# Design review: a minibinder against a DUF7673 protein

The target was a DUF7673 domain-containing protein from Pseudomonadota, and the sequence used may be just one domain of it.

Target sequence: MTSPFVAHRDKVLGHYSTAAWLRRLVLAMWNGNAYPVGLSQLTNLDDSHAKAVLEMLSSYRQNGENDATFMALAEECRARLEEEAAAAQRADEFEAWLRQVRSELRTVGLSRDLADDRYDWFEGKFNAGLTPGDAAREAARANLV

Starting minibinder, 93 residues: SKRALIERFGERAAERFPDEDEGLEFLDRASRPGLTYEEAVRELIEGLGIPESEAEEIIKESPLSNPENQMKLRAAIKRAFRQRDREEAERRR

Here is the predicted structure of the unmutated complex.
């Protein structure tokens, strides 16, 4: 019999919002104090995801952390959660930075739409540590269109 | 080819929706919490009018639940509508 933590791994590590909730559920089993999970999402699960949840909970109740497949999946979930938290933090920081770039573009005579049109260019300047003002001045100096 | 998928997403939205606001509203619907994989695929098929294989590729390579991808997808939609508007303006000359 295949462990539910192996059988349902692709659901848990998937790239959609229900998968993110499944990762929180697995981490809550591993360390509920550090990883609380809201159970109201249960009412939104289709039959296949609901089955996966019930099988994982049943297996955890029986075996706890004496299950190498559970411990491996929990570590993958923790790593993914850390990656997602870092991505969310970067997105918030970059969004605030880019908002200021749009303001600064006006002062150098450029359209604020340039922030979207040359999104990757500005992201590169953000990652390089430029201020919004310096990025806007560099855009003007380069005749960025 | 994540960048190419992001650009293609914006292009599909500009082909499908009447204006930028409708395209951005679609992105919000398609990235809402609580979607299963199959529901997310269906949202893309129905909303953008694309084949299932393209919808699955987008979700796999540029997940809509990721805030960095959401920002990039929003910018791509805005770029695509501006390009569409420029092309329409040039045809009217």
């Amino acid at each position: 019999m295949t462990s539910p933590f192996v059988a349902h791994r692709d659901k848990v590590l998937g790239h959609y919002s229900t998968a993110a909730w499944l990762r929180r559920l697995v981490l809550a089993m591993w360390n509920g104090n550090a990883y609380p999970v809201g159970l109201s999402q249960l009412t939104n699960l289709d039959d296949s995801h609901a089955k996966a949840v019930l099988e994982m909970l049943s297996s955890y109740r029986q075996n706890g952390e004496n299950d190498a497949t559970f411990m491996a999946l929990a570590e993958e979930c923790r790593a993914r959660l850390e990656e997602e938290a870092a991505a969310a933090q970067r997105a918030d920081e970059f969004e605030a930075w880019l908002r200021q770039v749009r303001s600064e573009l006006r002062t150098v005579g450029l359209s604020r739409d340039l922030a979207d049109d040359r999104y990757d260019w500005f992201e590169g300047k953000f990652n390089a540590g430029l201020t919004p003002g310096d990025a806007a001045r560099e855009a003007a100096r380069a005749n960025l269109v | 080819s994540k960048r190419a998928l992001i650009e293609r997403f914006g292009e599909r939205a500009a082909e499908r929706f009447p204006d930028e606001d409708e395209g951005l509203e679609f992105l919000d619907r398609a990235s809402r919490p609580g979607l299963t994989y199959e529901e997310a695929v269906r949202e893309l098929i129905e909303g953008l009018g694309i084949p299932e294989s393209e919808a699955e590729e987008i979700i796999k390579e540029s997940p809509l639940s990721n805030p960095e991808n959401q920002m990039k997808l929003r910018a791509a939609i805005k770029r695509a509508f501006r390009q569409r508007d420029r092309e329409e303006a040039e045809r009217r000359r």

The target site had two parts. One lay around His15, Tyr16, Ser17 and Thr18 and faced mainly binder loops. The other, facing binder helix 5, comprised a helical stretch from Glu83 to Glu95 and an acidic patch from Asp113 to Glu123 surrounding Tyr119.

All structures and binding outcomes here were computed, and none was measured. Each mutant was built on, and compared with, the best design so far, called the template.

## 1. Arginine 3 to aspartate, arginine 79 to lysine

Binder Arg3, in helix 1, formed a salt bridge with target Asp120. Binder Arg79, in helix 5, lay against target Asp116 and Asp117 and hydrogen-bonded to the Asp116 backbone. The mutant was predicted to impair binding and was dropped. Asp3 put a negative charge beside Asp120, while Lys79 retained only the Asp117 contact. Either change could have weakened the hold on the acidic patch.

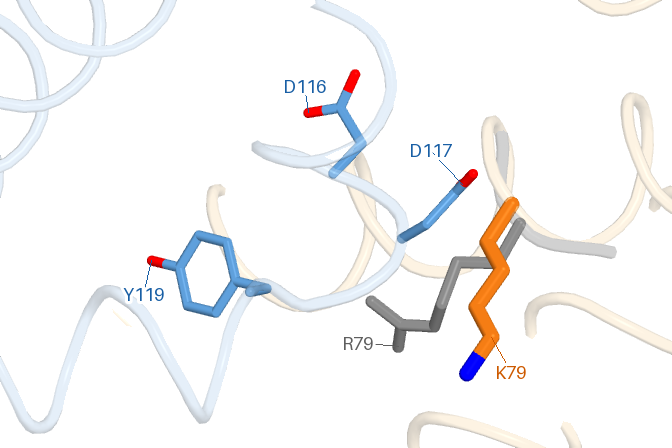
Arginine 79 to lysine near target Asp116, Asp117 and Tyr119, with the old side chain in gray, the new one in orange and target residues in blue. Only one of the repeated predictions is pictured each time, with dashes for its possible hydrogen bonds; the discussion ignores those that don't recur across predictions.

## 2. Arginine 32 to tryptophan, leucine 35 to arginine

In a binder loop, Arg32 grazed target Ser17, and Leu35 made backbone hydrogen bonds with Ser17 and Thr18. Together the substitutions were predicted to be neutral, so the template stayed. Trp32 found no steady partner, and Arg35 kept only the Ser17 bond. Binder Thr36 also left target His49. The contacts did not explain why these losses were tolerated.

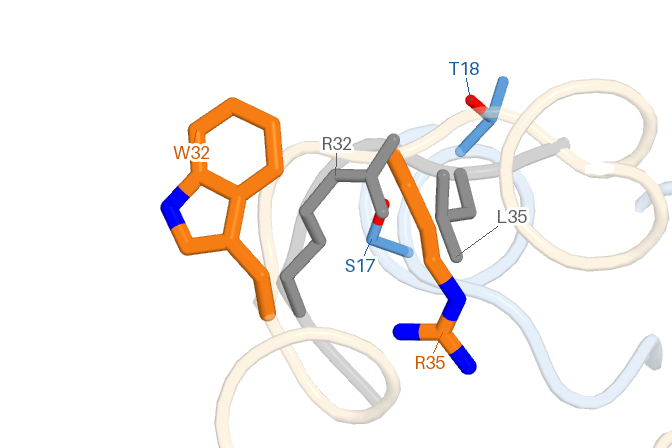
Leucine 35 to arginine and arginine 32 to tryptophan beside target Ser17 and Thr18.

## 3. Alanine 75 to asparagine

Binder Ala75, in helix 5, rested against target Asp116 and Tyr119. This substitution was predicted to destabilize the complex severely and was discarded. No reliable binding arrangement emerged. A polar amide probably suited this sheltered spot poorly, giving up water without gaining good hydrogen-bond partners.

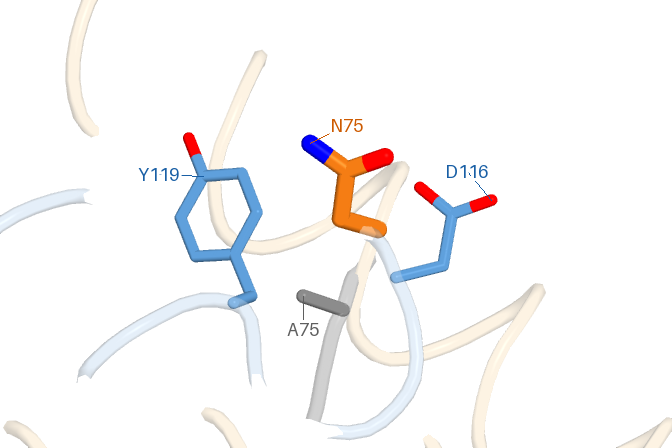
Alanine 75 to asparagine beside target Asp116 and Tyr119.

## 4. Glutamate 68 to arginine, methionine 71 to phenylalanine

In binder helix 5, Glu68 touched target Ala87 and Ala91 and formed a salt bridge with Arg90. Binder Met71 nestled among target Ala91, Phe94, Glu95 and Tyr119. The pair was predicted to be strongly deleterious, and the mutant, which could not be placed with confidence, was dropped. Charge repulsion from Arg90, a rigid ring replacing flexible methionine, or both may have been responsible.

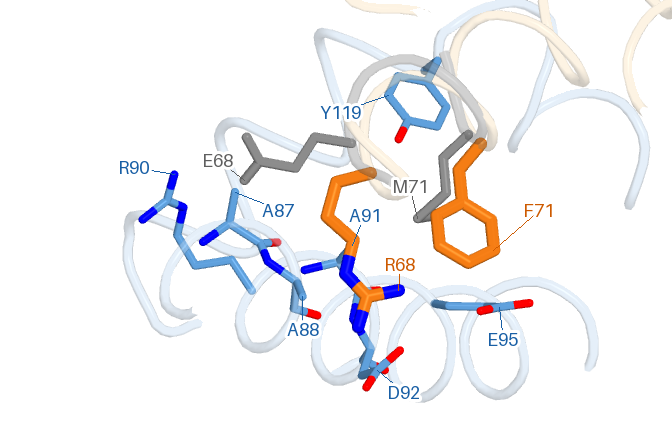
Glutamate 68 to arginine and methionine 71 to phenylalanine, laid onto the template's pose near target Arg90, Ala91, Glu95 and Tyr119.

## 5. Proline 63 to leucine, arginine 79 to glutamate

Binder Pro63, in a loop, leaned on target His15, while binder Arg79 engaged Asp116 and Asp117. These substitutions were predicted to impair binding greatly and were not kept. The position of the binder became uncertain. A carboxylate facing the target's aspartates was the likelier cause, although neither change was tested alone.

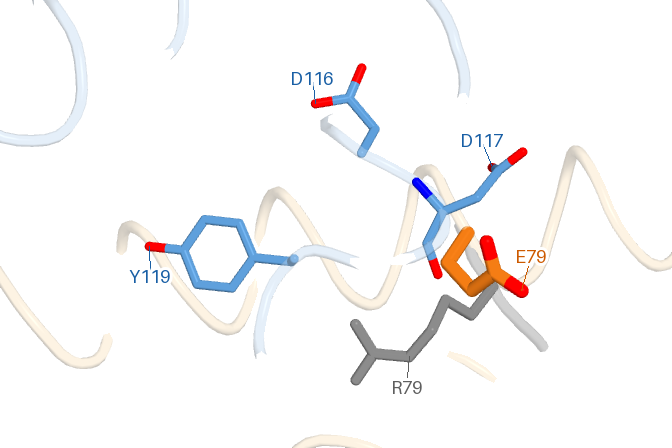
Arginine 79 to glutamate near target Asp116, Asp117 and Tyr119.

## 6. Arginine 32 to leucine, methionine 71 to alanine

Binder Arg32 only brushed target Ser17, whereas Met71 was surrounded by target Ala91, Phe94, Glu95 and Tyr119. The mutant was predicted to destabilize the complex greatly, leaving the template unchanged. It yielded no trustworthy model of the complex. Shortening the methionine plausibly left a gap in the nonpolar packing, though Leu32 may also have contributed.

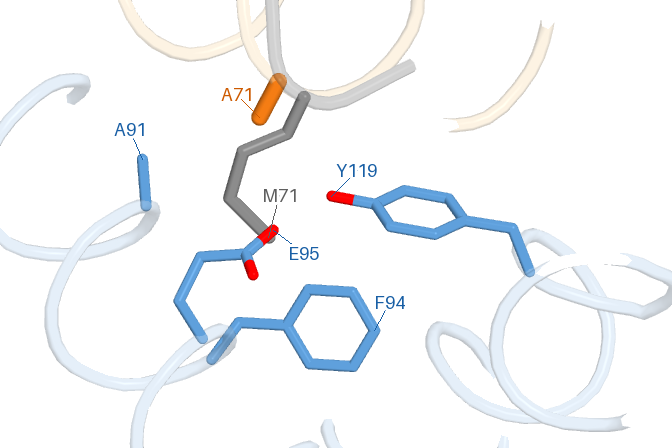
Methionine 71 to alanine facing target Ala91, Phe94, Glu95 and Tyr119.

## 7. Alanine 40 to serine, alanine 75 to leucine

Binder Ala40, in helix 3, had no steady target contact, and Ala75 touched target Asp116 and Tyr119. The pair was predicted to be beneficial, and this mutant became the template.

Ser40 grazed target Tyr16, and Leu75 sat against Tyr119, which binder Met71 and Lys72 no longer touched. Binder Pro67 reached target Ala87, Arg79 hydrogen-bonded to the Asp117 backbone, and Arg86 gained a salt bridge with Asp117. Binder Lys78 also moved away from the like charge of target Arg102. A larger nonpolar side chain may have seated helix 5 better on the tyrosine ring, but its effect was not separated from that of Ser40.

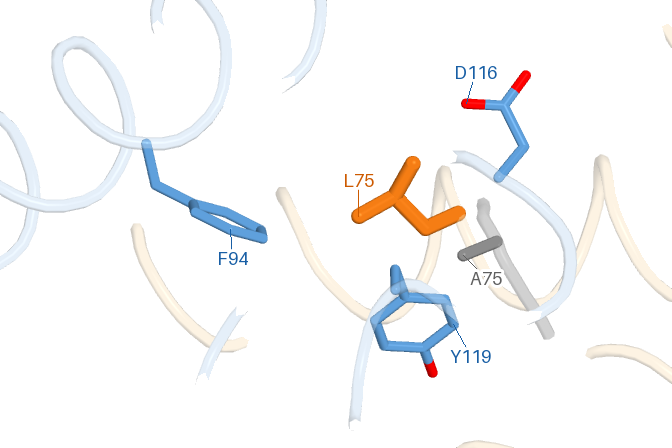
Alanine 75 to leucine among target Phe94, Asp116 and Tyr119.

## 8. Arginine 32 to lysine, glutamate 68 to lysine

In the new template, binder Arg32 made a backbone hydrogen bond with target Ser17, and Glu68 touched Ala87 and paired with Arg90. Binding was predicted to be badly impaired, and the mutant, lacking a dependable docked structure, was rejected. As in mutant 4, a positive charge facing Arg90 was a likely cause, though again it came with another substitution.

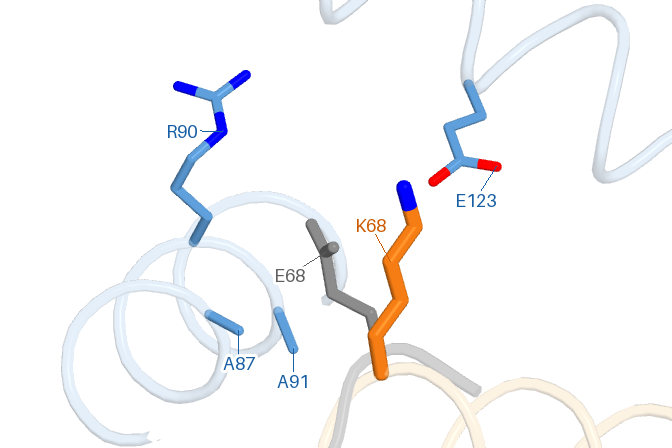
Glutamate 68 to lysine near target Ala87, Arg90, Ala91 and Glu123.

## 9. Glycine 34 to glutamine

Binder Gly34 made a backbone hydrogen bond with target Ser17 from its loop. This single substitution was predicted to be highly deleterious and was not retained. No convincing complex was obtained. Glycine allows close approach and unusual backbone angles, so glutamine may have crowded the target or distorted the loop.

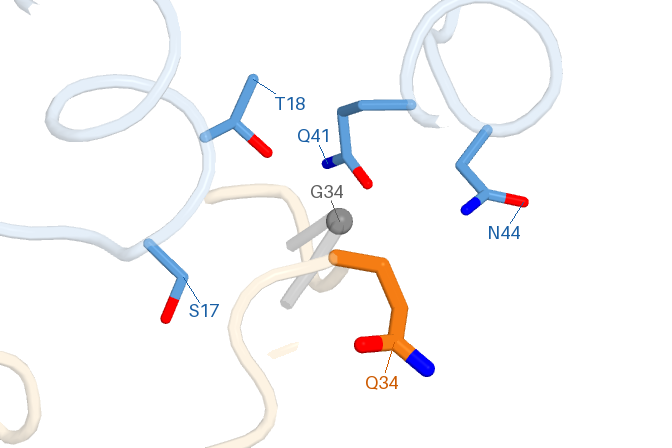
Glycine 34 to glutamine near target Ser17, Thr18, Gln41 and Asn44.

## 10. Asparagine 66 to glutamate, proline 67 to tyrosine

Binder Asn66, in a loop, skimmed target Ala87, and Pro67, at the start of helix 5, fitted against Ala87 and Ala88. The substitutions were predicted to destabilize the complex sharply, so the template stood. The binding geometry was unresolved. Tyrosine may have been too bulky for this close approach, or Glu66 may have been repelled by target Glu84.

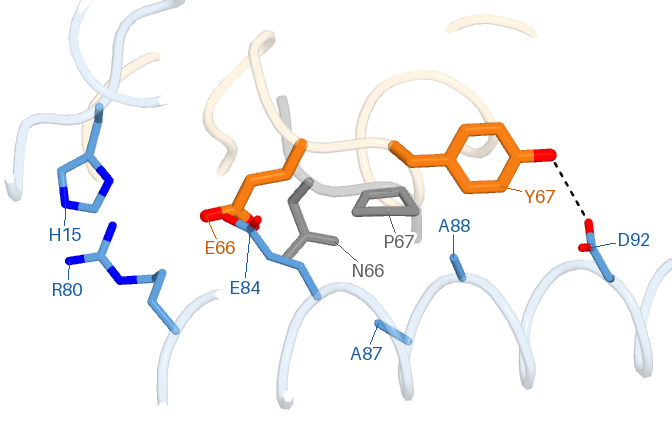
Proline 67 to tyrosine and asparagine 66 to glutamate near target Glu84, Ala87 and Ala88.

## 11. Lysine 60 to asparagine

Binder Lys60, in helix 4, had no consistent contact with the target. Its replacement was predicted to improve binding, and the mutant became the template. Asn60 touched target His15 only lightly, but neighboring binder Ile59 now packed against that histidine. The shorter, uncharged side chain may have let helix 4 settle closer.

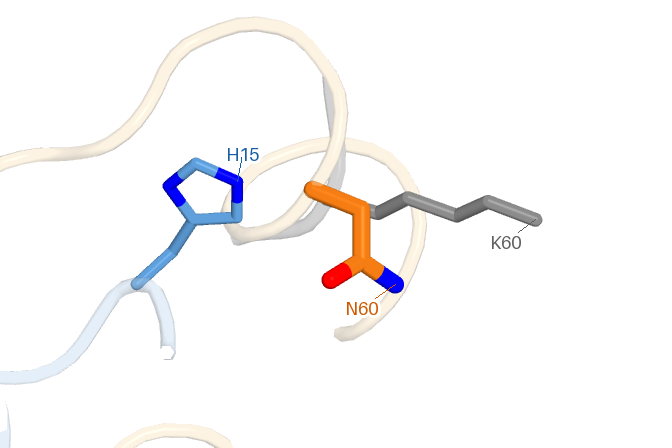
Lysine 60 to asparagine near target His15.

## 12. Isoleucine 45 to alanine, proline 63 to leucine

Binder Ile45, in helix 3, made no steady target contact, while Pro63 lay on target His15. The mutant was predicted to stabilize the complex and was adopted as the template.

Neither new residue held a steady target contact. Instead, binder Ser65 met His15 and Pro67 reached Glu84, while Arg82 lost its salt bridge with Asp116. The gain was probably indirect, perhaps from a rearranged loop. Leucine's tolerance here also pointed toward Glu79 as the problem in mutant 5, albeit on a different template.

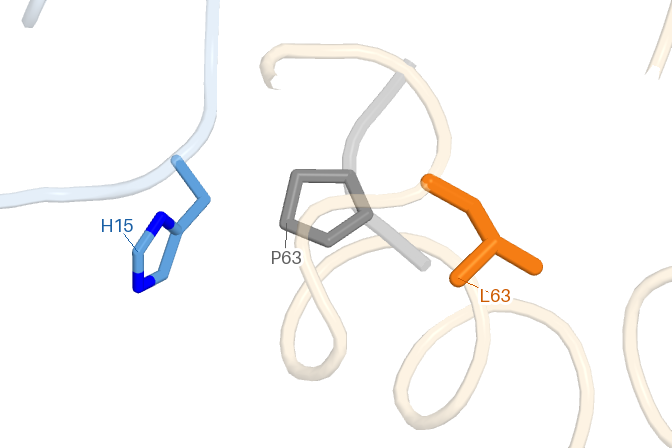
Proline 63 to leucine near target His15.

## 13. Tyrosine 37 to aspartate, isoleucine 59 to threonine

Binder Tyr37, in helix 3, lay against target Tyr16, and Ile59 against His15. The pair was predicted to be severely deleterious and was set aside. The binder could not be positioned reliably. Both replacements were smaller and more polar, and probably covered the target's rings less well.

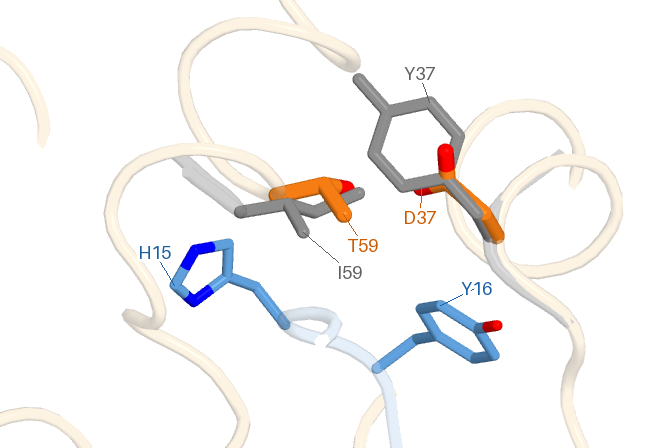
Tyrosine 37 to aspartate and isoleucine 59 to threonine beside target His15 and Tyr16.

## 14. Leucine 75 to glutamate, arginine 86 to valine

In binder helix 5, Leu75 contacted target Tyr119 and Arg86 formed a salt bridge with Asp117. Changing both was predicted to impair binding drastically, and the template was kept. No credible bound structure resulted. Glu75 would have brought negative charge into a partly nonpolar site near target Asp116, and Val86 could not form the salt bridge. Either might have mattered.

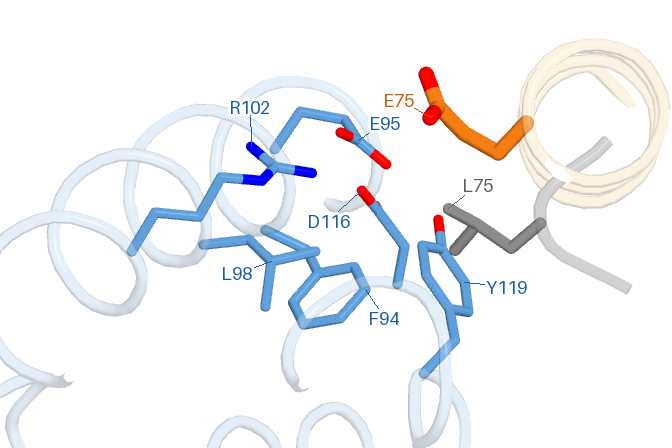
Leucine 75 to glutamate among target Phe94, Glu95, Leu98, Asp116 and Tyr119.

## 15. Tyrosine 37 to histidine, lysine 78 to asparagine

Binder Tyr37 touched target Tyr16. Binder Lys78, in helix 5, lay against Asp116 and was again close to positively charged Arg102. The complex was predicted to be strongly destabilized, and the mutant was dropped.

His37 still met Tyr16, but Asn78 scarcely reached Asp116. Binder Arg79 lost a salt bridge with Asp120 and shifted its hydrogen bond from the Asp117 backbone to that of Asp116. Binder Ser65 left His15, and Lys72 returned to Tyr119. Losing positive charge beside the acidic patch may have shifted helix 5, though His37 could share the blame.

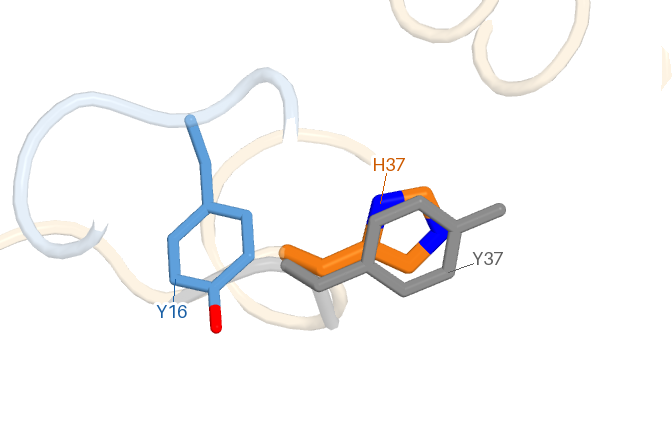
Tyrosine 37 to histidine beside target Tyr16.

## 16. Lysine 72 to serine, leucine 75 to glycine

Binder Lys72, in helix 5, paired with target Glu123, and Leu75 rested on Tyr119. The substitutions were predicted to be deleterious and were not carried forward.

Ser72 only brushed Tyr119, and Gly75 had no steady contact. Binder Arg79 lost its interactions with Tyr119, Asp120 and the Asp117 backbone, although Arg82 regained its Asp116 salt bridge. Reduced charge pairing, lost packing and glycine's tendency to loosen helices were all plausible causes.

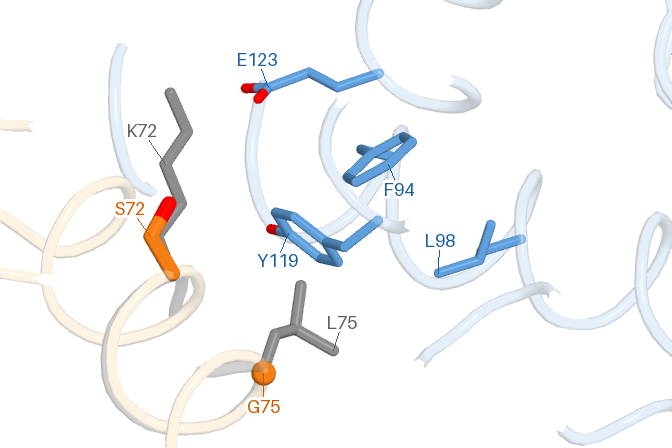
Lysine 72 to serine and leucine 75 to glycine near target Phe94, Leu98, Tyr119 and Glu123.

## 17. Tyrosine 37 to arginine, serine 62 to glutamate

Binder Tyr37 contacted target Tyr16, and Ser62, in a loop, contacted His15. This mutant was predicted to be neutral, so the template remained. Both new residues kept those contacts. Arginine's long chain and flat guanidinium group may have stood in for the ring against Tyr16.

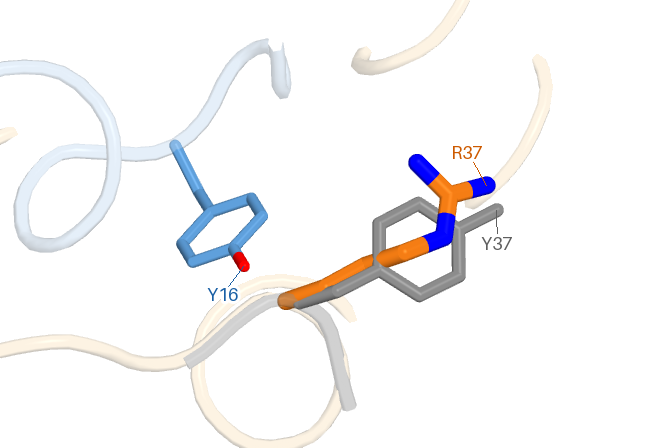
Tyrosine 37 to arginine beside target Tyr16.

## The final design

Mutant 12 was the best overall. It carried alanine 40 to serine, isoleucine 45 to alanine, lysine 60 to asparagine, proline 63 to leucine and alanine 75 to leucine. It was predicted to bind far better than the starting design, with a confidently modelled interface.

Final sequence: SKRALIERFGERAAERFPDEDEGLEFLDRASRPGLTYEESVRELAEGLGIPESEAEEIINESLLSNPENQMKLRLAIKRAFRQRDREEAERRR

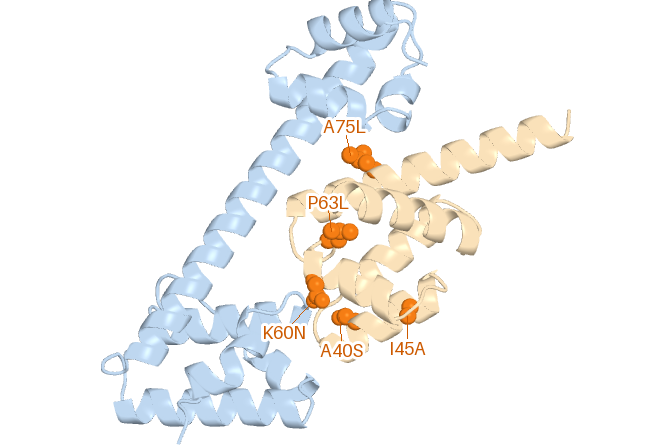
The final complex, with the target in pale blue, the binder in pale orange and side chains that differ from the start as orange spheres.

## What the target wants from a binder

The predictions favored a helix with a nonpolar center: binder Met71 against target Ala91 and Phe94, Leu75 on Tyr119, and compact Pro67 against Ala87 and Ala88. Complementary charges surrounded it. Binder Glu68 paired with target Arg90, Lys72 with Glu123 and Arg74 with Glu95, while Lys78, Arg79, Arg82 and Arg86 lined the aspartate patch.

At the other part of the site, they favored Gly34 in a loop whose backbone hydrogen-bonded to target Ser17 and Thr18. A large side chain at binder position 37, tyrosine or possibly arginine, suited Tyr16. Binder Ile59, Ser62 and Ser65 enclosed His15, with asparagine preferred over lysine at position 60.

The clearest predicted liabilities, each tested alone, were glutamine at binder position 34 and asparagine at 75. Paired substitutions argued more tentatively against positive charge at 68, acidic residues at 3, 75 or 79, a ring at 67, phenylalanine or alanine at 71, and smaller polar residues at 37 or 59. They also cautioned against removing positive charge opposite the acidic patch.